# Nanobody design against a RuvA-type domain

The target was a DNA helicase Holliday junction RuvA type domain-containing protein from a Gammaproteobacteria bacterium.

Target sequence: MISRLQGKLLSRDAACVEVETSGGVVYEVEVPITVLQGLPSPGGSVELRTLQVVTESSIALYGFSSAHERLLFQRLLTATGVGAKLALAMMSTYSVERLARP

Starting nanobody, numbered sequentially along the chain: QVQLQESGGGLVQAGGSLRLSCAASGNISNFILMGWYRQAPGKEREFVAGIISTGSTGYADSVKGRFTISRDNAKNTVYLQMNSLKPEDTAVYYCAVTLPPGSSDYYGEQYWGQGTQVTVSS

Here is the predicted structure of the unmutated complex.
């Protein structure tokens, strides 16, 4: 079970990032948009709290900036009809308050 | 120990609006997800809209832009504003609350209302 990655950020593409560990293994990690926005430029150091999700046909790794965010994602997956894609989207939702009028 | 009571369902013409309410009794202060599901005849129950513990919302693709979920924290009540209704929105709508698991089961504790019928005529 992969619970944490620490390494160099190699690439950022939409909600997917690549993290190179000191051993030379590069992990593809899906992250909420809010986490992506807090990451350094490629080449910078990064540490992510991860959750490995295994199905019959796939293995995916999801990354978060804190253990609390990882726990929320894990808890959301227990809700009926909520899969990883929806859970990430809900954690990525940004509420835009209407600004005061002139 | 959580009970959910839905209201606001009914018959409406296509293009019309309805507002569903769901009042929760009991302690839901640690909820993971509170929201709405629906089940049309012969189909599986599907997620419609929800609010997570951080206050962020999520919607099924089929209702984005037409439905809005909101919450009244003081009353432990969630609302589903349904605008621009279509006949394919016809279903029994269920309120649901998911709480953290309190047992060895990986599934969170999930509580459901009895459902309220929404019928959209063409």
């Amino acid at each position: 079970m992969i619970s944490r990655l620490q390494g160099k950020l190699l690439s950022r593409d939409a909600a997917c990032v690549e993290v190179e560990t000191s051993g030379g293994v590069v992990y593809e990690v899906e992250v909420p948009i809010t986490v992506l926005q807090g990451l350094p430029s490629p080449g910078g150091s990064v540490e992510l709290r991860t959750l490995q999700v295994v199905t019959e046909s796939s293995i995916a790794l999801y990354g978060f900036s804190s253990a609390h965010e990882r726990l929320l994602f894990q808890r959301l997956l227990t809700a009926t009809g909520v899969g990883a894609k929806l859970a990430l989207a809900m954690m990525s939702t940004y509420s835009v308050e209407r600004l005061a009028r002139p | 120990q959580v009970q959910l009571q839905e209201s606001g369902g009914g018959l409406v013409q296509a293009g019309g609006s309805l507002r569903l309410s769901c009042a929760a009794s009991g302690n839901i202060s640690n909820f993971i997800l509170m929201g709405w599901y629906r089940q049309a005849p012969g189909k599986e129950r599907e997620f419609v809209a929800g609010i997570i513990s951080t206050g962020s919302t999520g919607y099924a693709d089929s209702v984005k832009g037409r439905f809005t979920i909101s919450r009244d924290n003081a009353k432990n009540t969630v609302y589903l504003q349904m605008n621009s209704l279509k006949p394919e929105d016809t279903a029994v709508y269920y309120c649901a609350v998911t709480l953290p698991p309190g047992s060895s089961d990986y599934y969170g504790e999930q509580y459901w209302g009895q459902g309220t019928q929404v019928t959209v005529s063409s």

All structures and binding effects described here were computed, not measured.

## CDR1 and CDR2 at the target's helices

Step 1 changed L to D at position 33 in CDR1 and I to M at position 52 in CDR2, for a large predicted loss against the starting design, the first reference. Binder L33 had rested on target M90, and I52 on target L76 and M90. The variant could not be placed reliably. Burying a charge among nonpolar groups is costly, which makes aspartate a suspect, but the two effects were not separated.

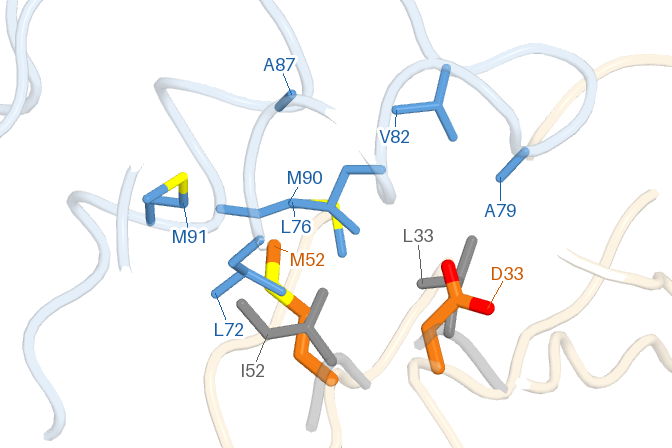
L to D at position 33 and I to M at position 52, overlaid on the earlier pose near target L76 and M90, with old side chains gray, new ones orange and target residues blue. Each close-up shows one of several predicted models, with close polar atoms joined by dashes; the text follows the consensus of the predictions, so the two can differ.

Step 2 changed I to F at position 32 and I to Y at position 52. The predicted loss was large. Binder I32 had lain against target R75 and L76, sharing the latter with I52, and the variant had no dependable binding mode. Rigid aromatic rings may fit poorly where two isoleucines had fitted.

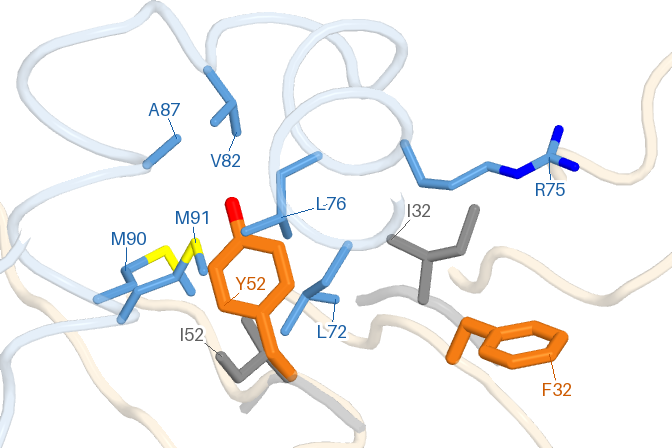
I to F at position 32 and I to Y at position 52, overlaid on the earlier pose near target R75, L76 and M90.

Step 3 combined L to W at position 33, G to Y at position 58 and Y to Q at position 107, and gave a large predicted loss. Besides the contact of binder L33 with target M90, G58 had grazed that methionine and Y107 had grazed target T78. The complex became uncertain, perhaps because two enlarged side chains crowded M90.

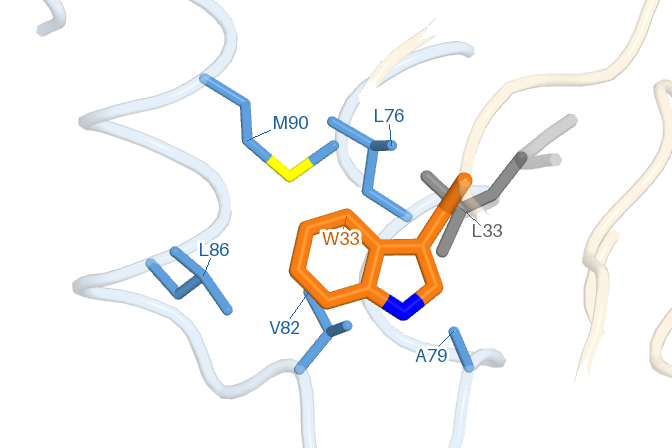
L to W at position 33, with target L76, V82 and M90.

In step 4, I to H at position 32 and I to V at position 52 brought a large predicted loss, with no trustworthy placement. Histidine is more polar than isoleucine and valine is a carbon shorter, so either could have weakened the packing around target L76. The starting design remained the reference.

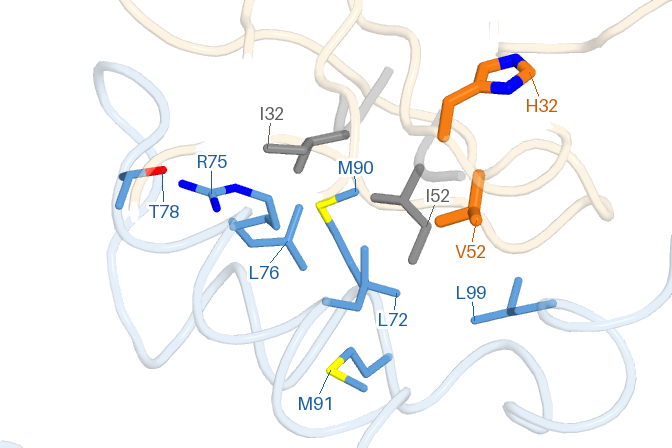
I to H at position 32 and I to V at position 52, with target R75, L76 and M90.

## CDR2 near M90 and CDR3 near R75 and T78

Step 5 changed S to G at position 56, S to P at position 103 and Y to P at position 106. This produced a predicted gain and became the reference. Binder G56 brushed target M90 and T93, as the serine had, while CDR3 positions 103 and 106 made no lasting contact before or after. The contacts did not explain the gain. Proline restricts a backbone and glycine permits unusual turns, so loop shape may have mattered.

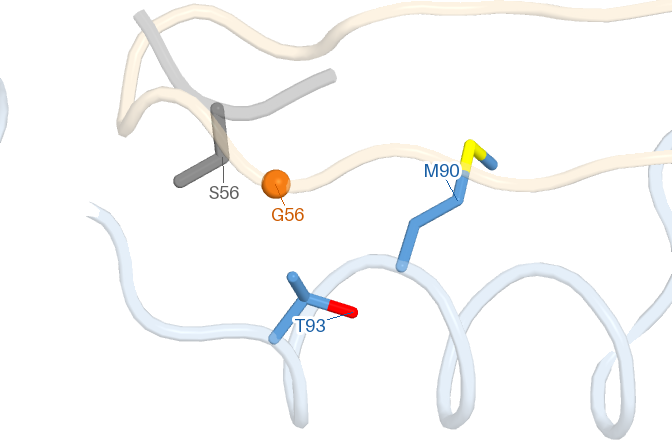
S to G at position 56, with target M90 and T93.

Step 6 changed T to S at position 57, G to D at position 58 and Y to F at position 59, at a large predicted loss. This CDR2 stretch had skimmed target L86, A89, M90 and T93, and the variant found no reliable position. Aspartate was the least conservative change, adding bulk and charge beside target L86 and M90, though it was not tested alone.

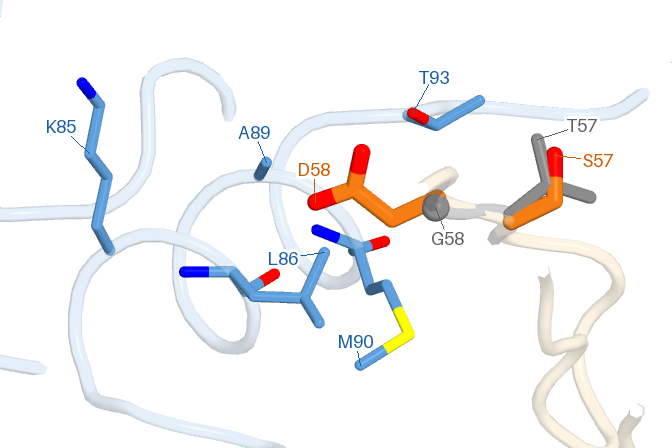
T to S at position 57 and G to D at position 58, overlaid on the earlier pose near target L86, M90 and T93.

Step 7, G to T at position 108, yielded a predicted gain. The glycine had made no lasting contact, whereas the threonine formed a hydrogen bond with target T78. Binder P100 also took over from P101 against target R75. A small hydroxyl-bearing residue suits a neighbouring threonine, and the new bond plausibly anchored CDR3. This variant became the reference.

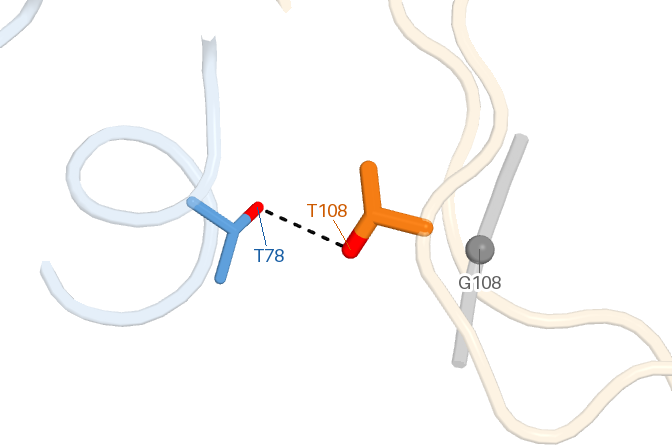
G to T at position 108, with target T78.

Step 8 made three changes: G to I at position 50, G to R at position 56 and T to A at position 108. A large predicted loss followed, and the binding mode was unresolved. Both binder glycines had been close to target M90, where larger residues might not fit, and alanine lacked a hydroxyl to offer target T78. Any of the three could have contributed.

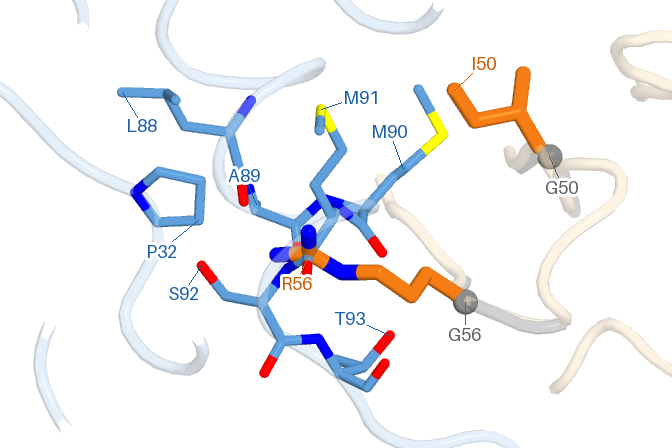
G to I at position 50 and G to R at position 56, overlaid on the earlier pose near target A89, M90 and T93.

Step 9 changed only G to R at position 50, for a large predicted loss. Binder G50 had made slight contact with target M90, and the arginine variant could not be placed with confidence. Since the nonpolar isoleucine in step 8 had also accompanied a loss, limited room was a reasonable inference. A residue with little contact can matter through the space it leaves.

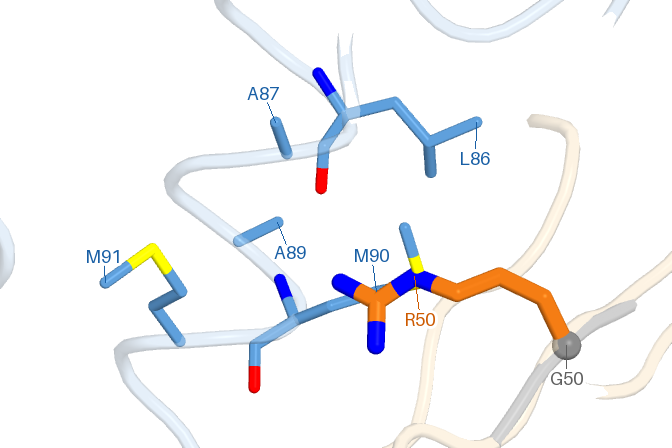
G to R at position 50, overlaid on the earlier pose near target L86, A87 and M90.

Step 10 paired P to L at position 101 with D to S at position 105, giving a predicted gain and a new reference. Binder P101 had only grazed target R75, and the leucine made no lasting contact. Position 105, previously unengaged, now bonded to R75 through its backbone, as did binder G102 and P103, while P106 settled against target Q74.

Arginine can donate hydrogen bonds to several backbone carbonyls at once. The pair of changes probably let CDR3 reshape around it, although neither could be credited alone.

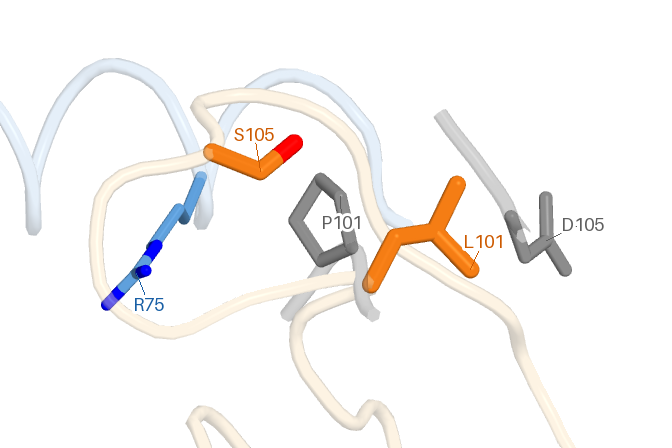
P to L at position 101 and D to S at position 105, with the old binder overlaid on the new pose beside target R75.

## The nonpolar patch and its CDR3 border

Step 11, L to P at position 33, caused a large predicted loss. The leucine had lain against target M90, and with proline the complex was uncertain. Proline has less reach and constrains the backbone. Alongside the aspartate and tryptophan variants, this suggested a need for leucine's size and shape as well as its nonpolar character.

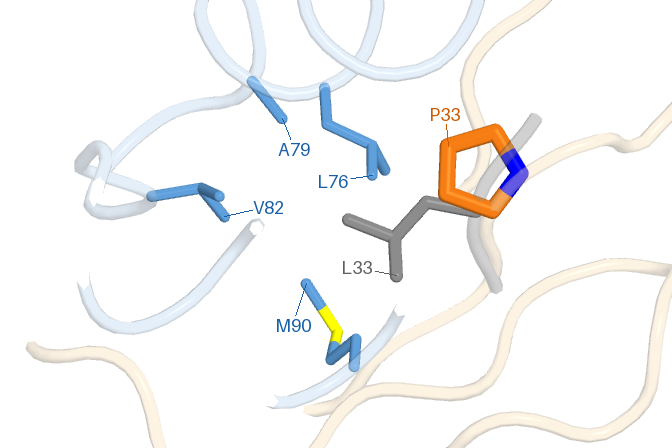
L to P at position 33, overlaid on the earlier pose near target L76, V82 and M90.

Step 12 changed G to D at position 58 and S to D at position 104. The outcome was a large predicted loss, without a dependable pose. Binder G58 had brushed target L86 and M90, and S104 had brushed target L71 and R75. Aspartate at position 58 was shared with step 6, strengthening the suspicion that it fitted poorly, but the second aspartate might also have disturbed CDR3.

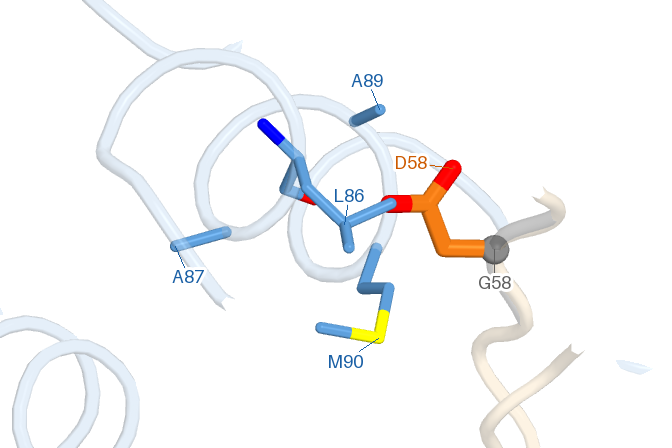
G to D at position 58, overlaid on the earlier pose near target L86, A89 and M90.

In step 13, L to W at position 33 and T to W at position 108 led to a large predicted loss. Binder L33 had met target M90, while T108 had leaned on target R75 and bonded to T78. No convincing arrangement emerged, and tryptophan may have been too bulky at either site.

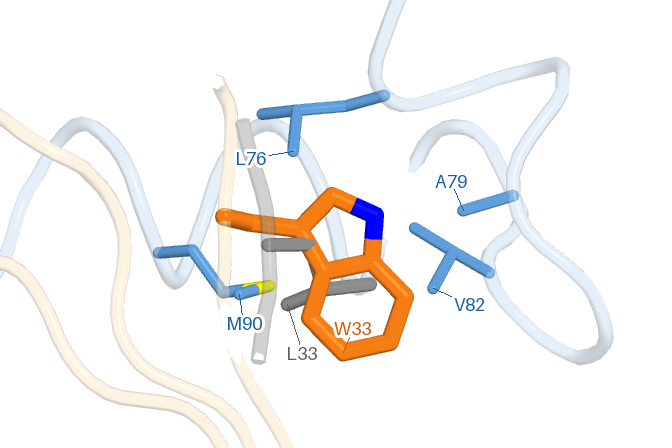
L to W at position 33, with target L76, V82 and M90.

Step 14 changed M to L at position 34 and T to A at position 98, leaving predicted binding about level. Position 34 made no lasting contact with either residue. Alanine gave up the light touch of binder T98 on target T78 and A79, and the backbone bond between binder G55 and target S95 disappeared. Those contacts seemed dispensable here, and the reference was kept.

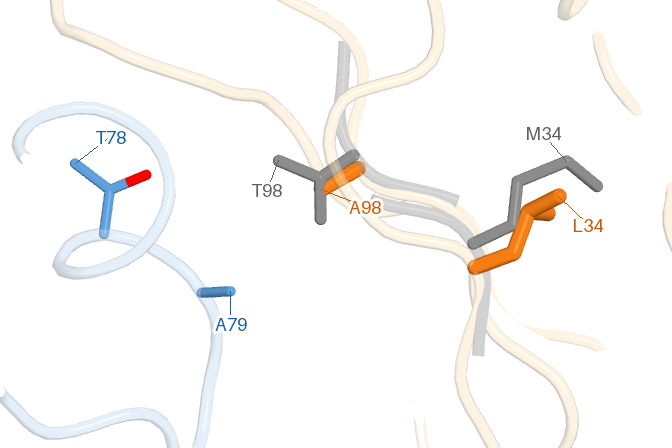
M to L at position 34 and T to A at position 98, with target T78 and A79.

## CDR2 along the T93 to S95 loop

Step 15, T to L at position 57, made no clear predicted difference. The binder's backbone hydrogen bond to target T93 survived, as such bonds can when a side chain changes. Leucine added contact with target S95, but a small polar serine probably offered it little hydrophobic reward. The change was not carried forward.

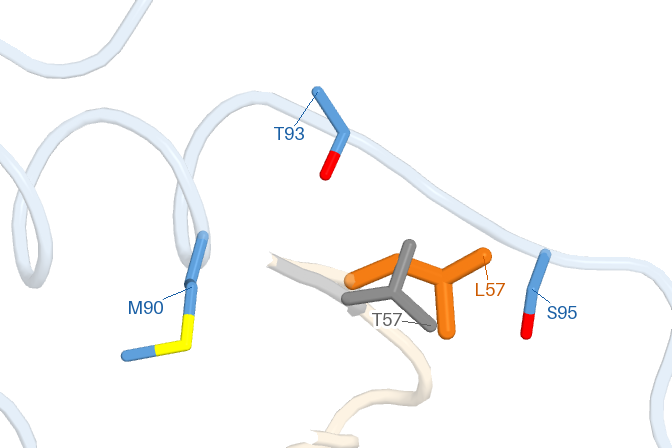
T to L at position 57, with target M90, T93 and S95.

Step 16 changed G to D at position 55, and predicted binding held steady. The glycine's backbone bond with target S95 gave way to packing against the same residue, and binder Q110 lost its contact with target A79. This polar edge apparently tolerated a charge without benefiting from it. The reference stayed.

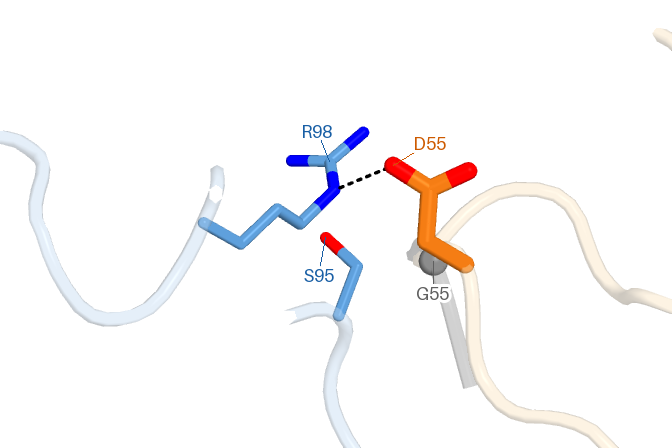
G to D at position 55, with target S95 and R98.

## Around T78, T80 and the target's arginines

Step 17 changed T to W at position 108 and resulted in a large predicted loss. Tryptophan kept a hydrogen bond to target T78 and lay against T78 and A79 instead of R75, while binder F47 gained contact with target G81. However, binder Q110 lost its packing with target A79 and its bond to the backbone of target T80, and binder G55 lost its bond with target S95. The large ring seemed to shift the interface, so keeping the T78 bond was not enough.

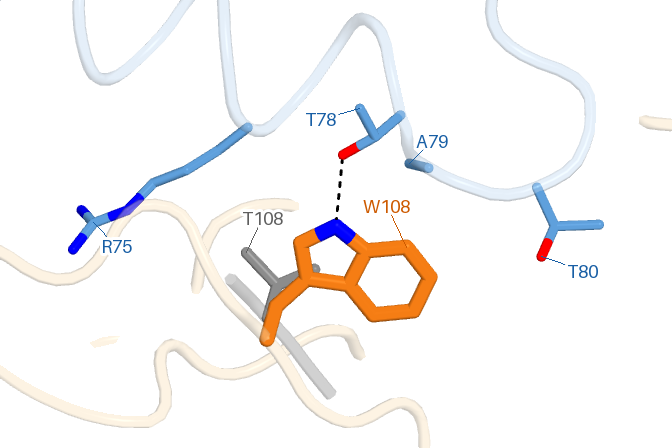
T to W at position 108, with target R75, T78, A79 and T80.

Step 18 combined S to D at position 53, T to K at position 54 and S to E at position 105, with an essentially neutral predicted outcome. Position 53 lost its slight contact with target L72, and position 54 its backbone bond to target R98, but E105 kept the backbone bond to target R75. Elsewhere, binder L33 reached target L76 and binder D61 formed a salt bridge with target K85, while binder I52 lost target M91 and G55 lost its bond with target S95. These exchanges may have cancelled out, and the reference was retained.

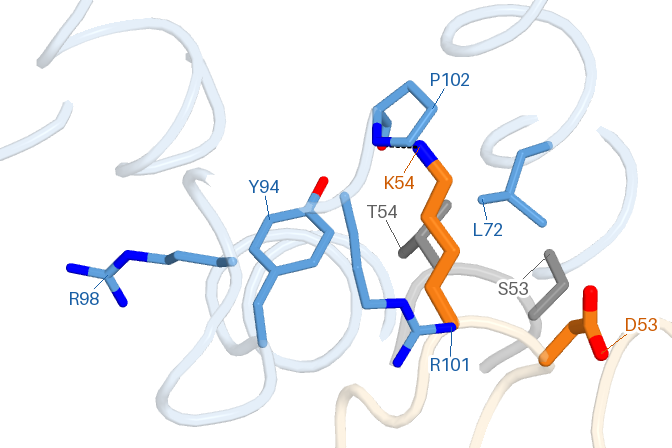
S to D at position 53 and T to K at position 54, with target L72, Y94 and R98.

## The complex as a whole

The best design came from step 10. It carried the changes of steps 5, 7 and 10, had a confidently modelled interface, and showed a large predicted gain over the start.

Final nanobody: QVQLQESGGGLVQAGGSLRLSCAASGNISNFILMGWYRQAPGKEREFVAGIISTGGTGYADSVKGRFTISRDNAKNTVYLQMNSLKPEDTAVYYCAVTLPLGPSSPYTEQYWGQGTQVTVSS

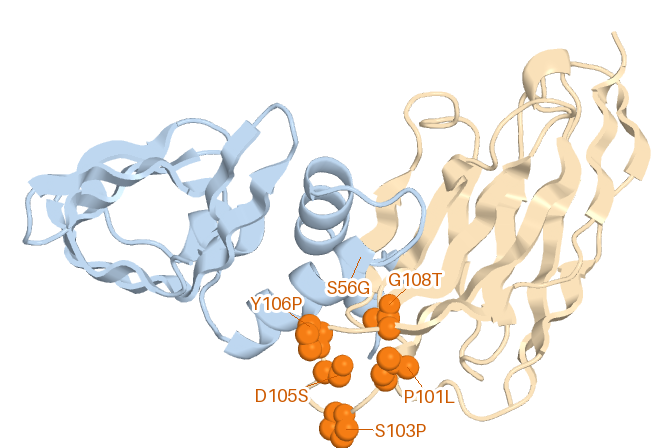
The whole final complex, with the target pale blue, the binder pale orange and side chains that differ from the start as orange spheres.

## What this target wants from a binder

The predictions favored medium-sized aliphatic side chains on the target's nonpolar patch: binder I32 against R75 and L76, L33 against M90, and I52 against L76, M90 and M91. Every variant altering one of these gave a large predicted loss, although only position 33 was changed alone. Glycine was favored at binder positions 50 and 58, where room appeared scarce.

Binder F47 covered target V82 and L86, while Y37, Q110 and W112 gathered around target T80, the first two forming hydrogen bonds. None was varied, so their roles rested on modelled contacts alone.

In CDR3, the predictions favored a small polar threonine at position 108 for target T78, and a loop presenting the backbone of positions 102, 103 and 105 to target R75, flanked by P100 and P106. The CDR2 edge at positions 53, 54, 55 and 57 accepted the changes tried without a predicted gain. The main things to avoid were added bulk or charge in the patch around target M90, proline at binder position 33, and a large ring at position 108.